The target is the type VI secretion system tube protein Hcp from Rhodospirillales.

Target sequence, which may be one domain of the protein: MSMVILEIPEVRGECRVKTKQVDFTNMILCESLSQDMEVEMEVTTNARRTVHTPKVNNITLDRKWDIASPKLISLLLRAGVKGETWKIHCVKPLGDDEFQWVEFLTLELTNPLLAKHSLNVSEGDTTENLEINATKITWVYKQYDEKQTNQGGGGVSFDLLTGAVGGAS

Starting minibinder sequence: SMAEILANAVRRALRAGNDSSLSTIARYAFYIAEEGNPGARAFLGKLSDDELRQLRRALRRQDYEKIRALMRKALQ

Every structure and outcome here is a computed prediction, not a laboratory measurement.

## Mutant 1: positions 17 and 27

Changing the binder's G to Q at position 17 and R to S at position 27 leaves predicted affinity about the same. Q17, in a loop, loses glycine's faint contact with target K55. In helix 2, S27 gives up arginine's hydrogen bond to the target's A79 backbone and only grazes L113. Small gains elsewhere may offset these losses. The starting design stays.

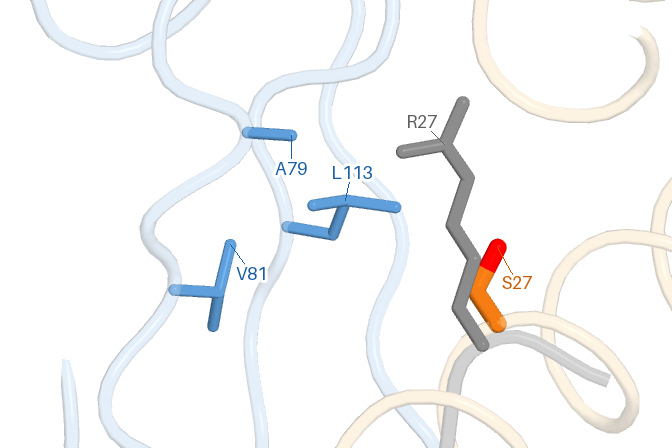
R to S at position 27, with the old side chain in gray, the new in orange and target A79, V81 and L113 in blue. The close-ups each come from a single predicted structure, whose polar contacts are dashed; only those that persist from model to model count as bonds in the text.

## Mutant 2: position 16

With A to R at position 16, the binder is predicted to bind worse. The alanine, in helix 1, brushes target T53 and K55, while arginine rests against T53. That firmer contact does not explain the decline, though a positive charge near K55 may be unfavorable. A16 is retained.

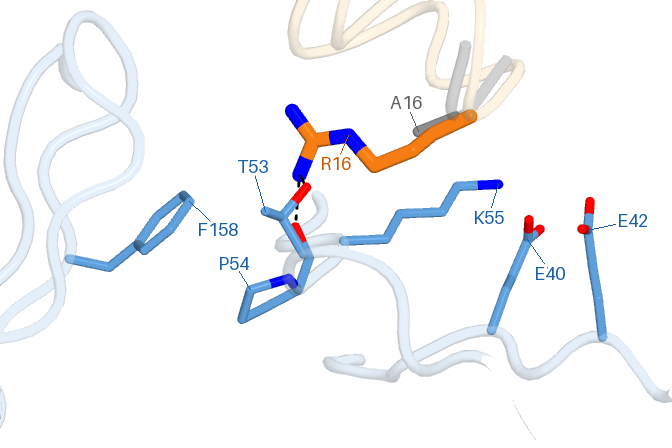
A to R at position 16, near target E42, T53 and K55.

## Mutant 3: position 24

T to M at position 24 raises predicted affinity. The threonine, in helix 2, touches target L113 and L160 and hydrogen-bonds to N133. Methionine trades that bond for a longer reach, contacting all three as well as V81 and A134. Its flexible, nonpolar chain probably fills this largely hydrophobic patch more completely. This becomes the best design so far.

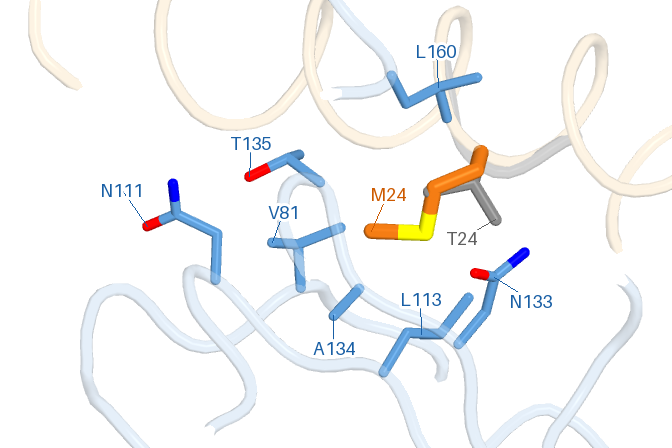
T to M at position 24, among target V81, L113, N133, A134 and L160.

## Mutant 4: position 27

R to L at position 27 is predicted to impair binding. Both side chains lie against target L113, and the binder's M24 gains a contact with T135, so the contacts offer no clear cause. A hydrophobic neighbor evidently does not guarantee that leucine will suit a position. The mutation is dropped.

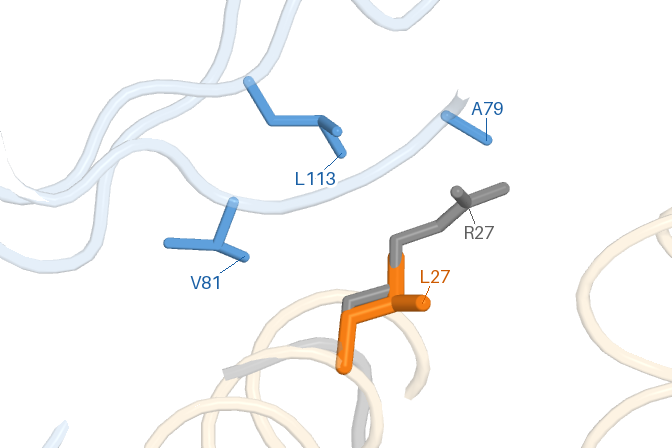
R to L at position 27, beside target A79, V81 and L113.

## Mutant 5: positions 21 and 31

Predicted affinity falls sharply with S to L at position 21 and Y to S at position 31, both in helix 2. L21 touches target L160, as serine does. At position 31, the ring covering target V81 and G83 gives way to a hydrogen bond with the V81 backbone. The binder's M24 also loses V81, and its I25 loses L160. Reduced nonpolar coverage is a plausible cause, but the two mutations cannot be judged separately. Neither is kept.

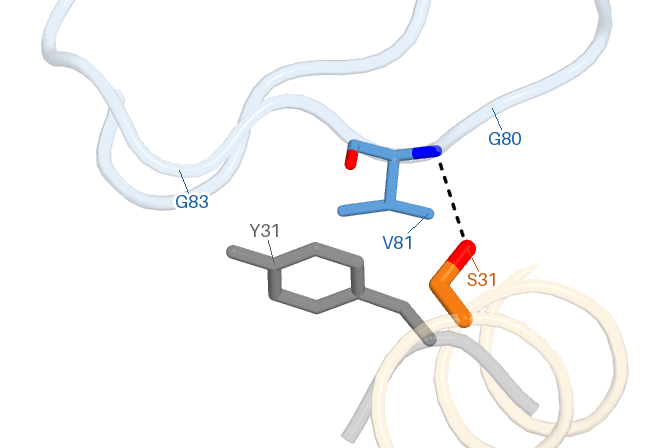
Y to S at position 31, next to target G80, V81 and G83.

## Mutant 6: position 28

The mutant with Y to H at position 28 is predicted to bind far worse. From helix 2, tyrosine spans target N111, T135 and L161. With histidine, the binder has no reliably modelled placement. The smaller, more polar ring probably cannot bridge the same surface, and Y28 stays.

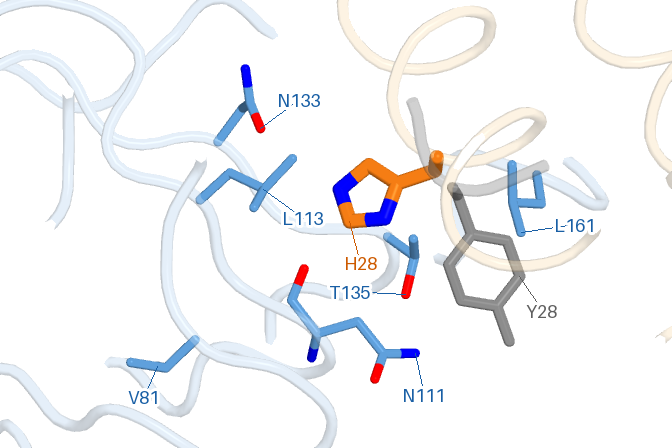
Y to H at position 28, near target N111, T135 and L161.

## Mutant 7: position 27

R to N at position 27 is predicted to improve binding. Asparagine preserves the contact with target L113, and the binder's neighboring Y28 now reaches V81. A compact polar residue may let the ring settle more fully, in a way that arginine and leucine do not. N27 joins M24 in the best design so far.

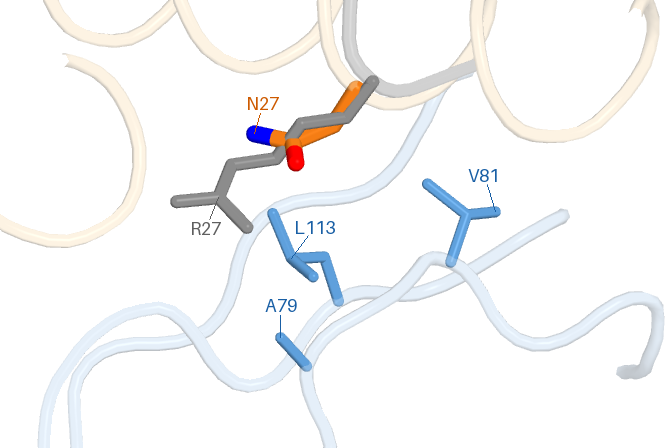
R to N at position 27, beside target A79, V81 and L113.

## Mutant 8: position 24

M to F at position 24 brings a large fall in predicted affinity. Phenylalanine keeps methionine's target partners and adds T135, while the binder's I25 loses L160. The rigid ring may fit the patch poorly despite touching more of it. M24 remains.

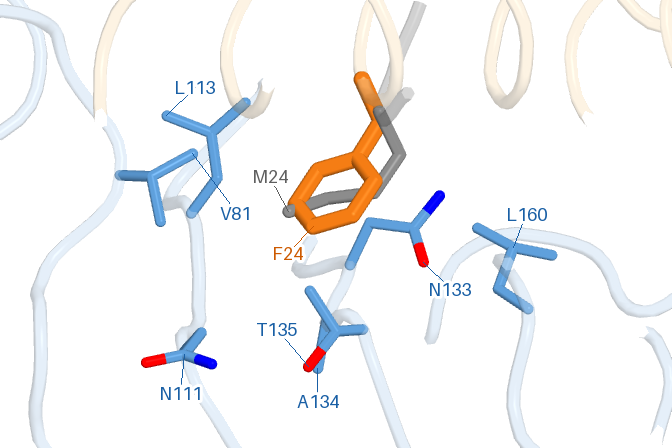
M to F at position 24, among target V81, L113, N133, T135 and L160.

## Mutant 9: position 12

R to S at position 12 is predicted to impair binding severely. The arginine extends from helix 1 to hydrogen-bond with the backbone of target L160 and L161 and lie along T162. Serine is probably too short to replace these bonds, and the modelled binding arrangement becomes uncertain. R12 is kept.

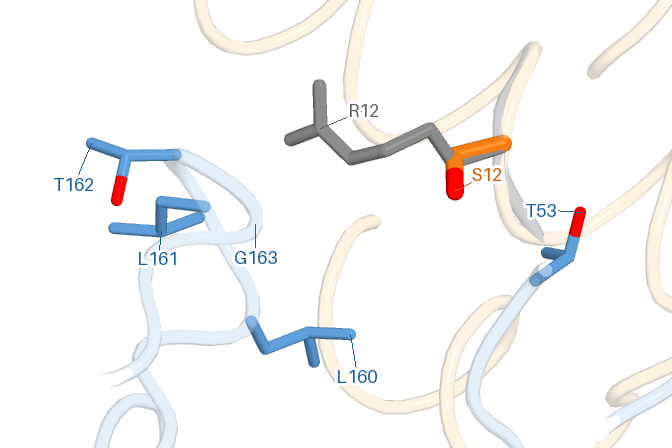
R to S at position 12, laid onto the earlier design's pose beside target L160, L161 and T162.

## Mutant 10: position 42

Predicted affinity is essentially unchanged by A to R at position 42. Neither residue at this site in helix 3 makes a lasting contact with the target, which likely explains why the added size and charge matter so little. The mutation is not carried forward.

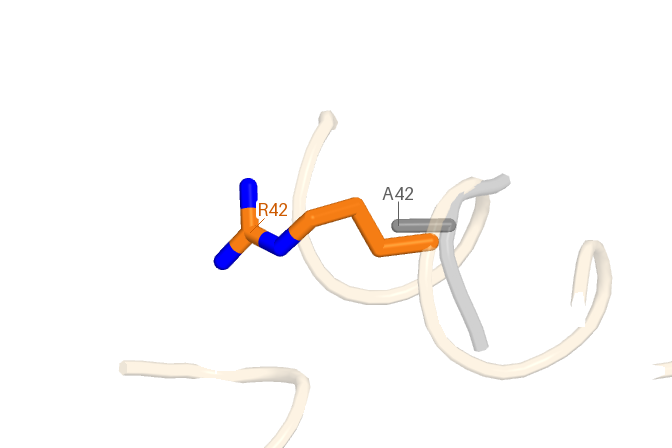
A to R at position 42, with no target residue close enough to be drawn.

## Mutant 11: position 24

With M to Q at position 24, predicted affinity falls steeply. Glutamine retains target L113, N133, A134 and L160 and adds a hydrogen bond to the N111 backbone, but loses V81. Although it is similar to methionine in length, its amide probably pays a price for shedding water among nonpolar groups. Methionine stays.

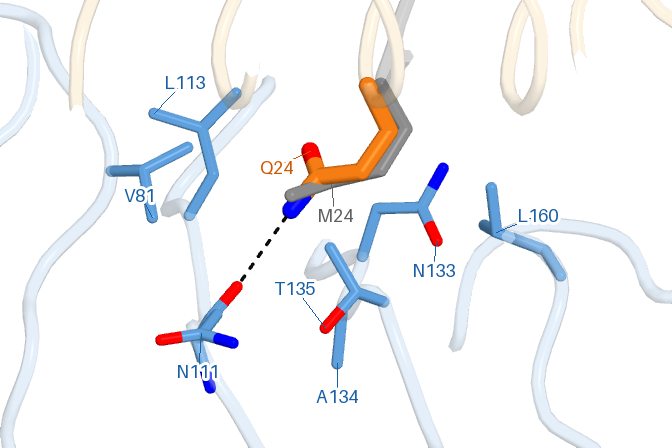
M to Q at position 24, among target V81, N111, L113 and L160.

## Mutant 12: position 28

Y to L at position 28 gives a mutant predicted to bind much worse. Tyrosine contacts target V81, N111, T135 and L161, whereas leucine leaves the binder's placement in doubt. Together with the histidine result, this suggests that the site needs tyrosine's reach and broad face, beyond simply a ring or a hydrophobic group. Y28 is retained.

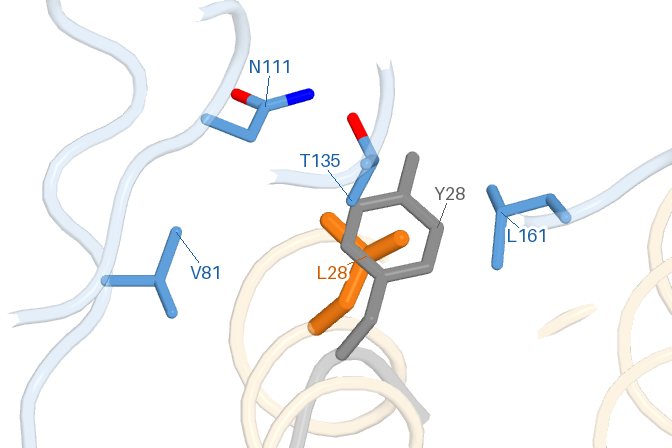
Y to L at position 28, near target V81, N111, T135 and L161.

## Mutant 13: positions 18 and 21

Combining N to D at position 18 with S to Y at position 21 is predicted to impair binding greatly. D18, in the loop, still touches target K55, but no salt bridge appears. Y21 keeps the contact with target L160 and adds a hydrogen bond to its backbone. Contacts shift elsewhere, with binder M24 losing V81 and binder R15 losing E42. The bulky tyrosine may displace the helices, though neither mutation is tested alone. Both are discarded.

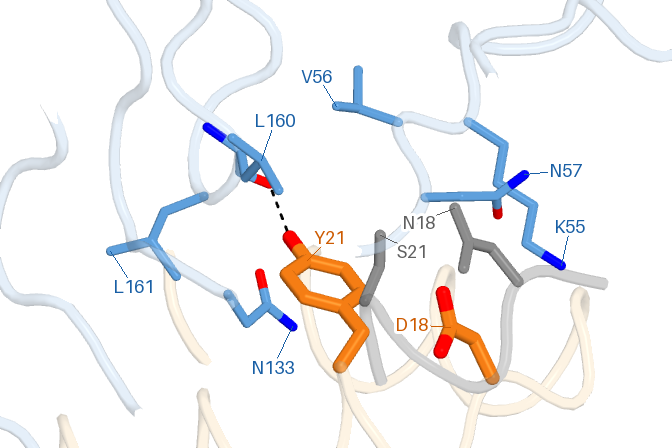
N to D at position 18 and S to Y at position 21, near target K55, N57 and L160.

## Mutant 14: position 24

Predicted affinity falls a long way with M to A at position 24. Of methionine's target partners, alanine reaches only N133, presumably leaving the hydrophobic patch underfilled. The binder's R15 also loses E42. M24 stays.

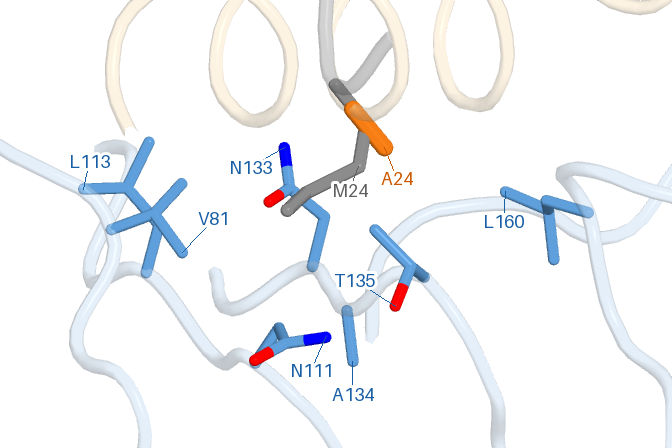
M to A at position 24, among target V81, L113, N133 and L160.

## Mutant 15: position 9

After A to G at position 9, the binder is predicted to bind worse. Alanine's methyl group in helix 1 sits against target L161, which glycine hardly reaches. The binder also loses R12's hydrogen bond to L160 and R15's contact with E42. Glycine may both leave a gap and loosen the helix, and A9 is kept.

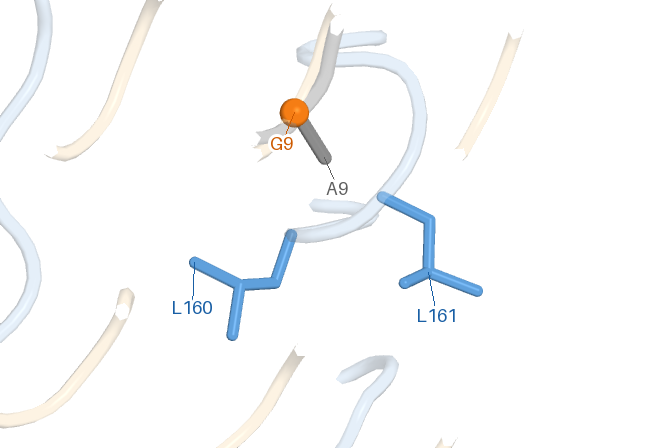
A to G at position 9, beside target L160 and L161.

## Mutant 16: position 12

R to V at position 12 lowers predicted affinity drastically, and no dependable model of the complex emerges. Valine's side chain cannot donate arginine's hydrogen bonds to the backbone of target L160 and L161. As with serine, the result points to a need for a long hydrogen-bond donor. R12 remains.

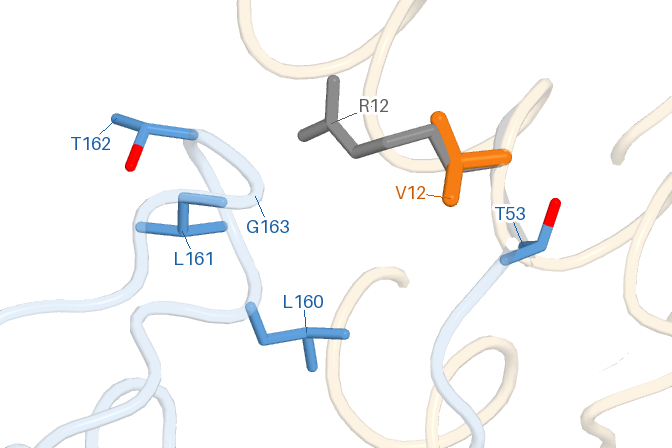
R to V at position 12, laid onto the earlier design's pose beside target L160, L161 and T162.

## Mutant 17: positions 18 and 62

With N to S at position 18 and Q to R at position 62, predicted affinity rises. Both are loop positions, and S18 maintains the contact with target K55. Where glutamine only skims target A115 and K116, R62 hydrogen-bonds to the A115 backbone, lies against K116 and forms a salt bridge with E131. These interactions offer a likely explanation, but the gain belongs to the pair. Both mutations are kept.

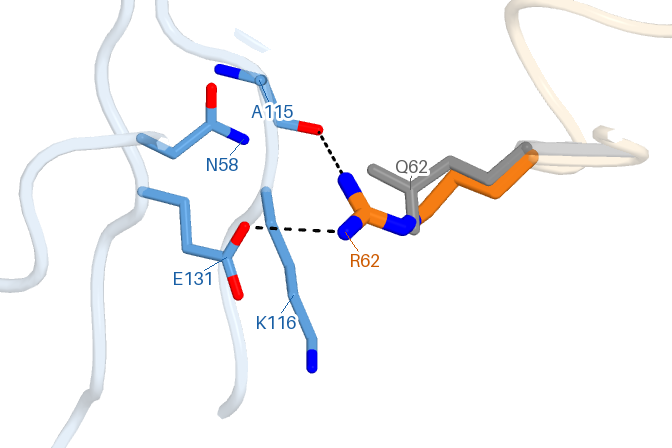
Q to R at position 62, near target A115, K116 and E131.

## What the predictions favor

The best design overall carries S18, M24, N27 and R62. It is predicted to bind far better than the starting design, with a confidently modelled interface.

Final sequence: SMAEILANAVRRALRAGSDSSLSMIANYAFYIAEEGNPGARAFLGKLSDDELRQLRRALRRRDYEKIRALMRKALQ

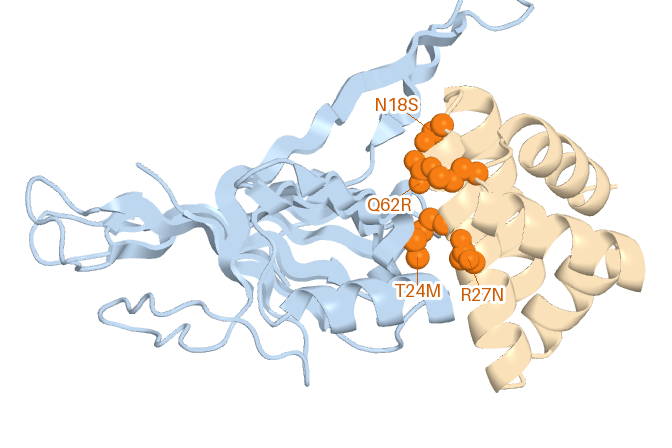
The final complex, with the target in pale blue, the binder in pale orange and side chains that differ from the start as orange spheres.

On the binder's helix 2, the predictions favor a flexible nonpolar residue at position 24, where methionine reaches target V81, L113 and L160. They favor tyrosine at position 28, stretching from V81 to L161, and a compact amide at position 27. On helix 1, position 12 calls for arginine's long reach to the backbone of target L160 and L161, while position 9 benefits from alanine's methyl against L161.

The evidence is less direct for a small residue at binder position 21, tyrosine at 31, serine at 18 and arginine at 62 facing target E131, because these positions are changed only in pairs.

The predictions argue against shortening R12 or Y28, against a small, polar or rigid aromatic residue at position 24, and against glycine at 9, arginine at 16 or leucine at 27. An extra contact or hydrogen bond does not by itself improve predicted binding, and the fit of the whole side chain appears to matter more.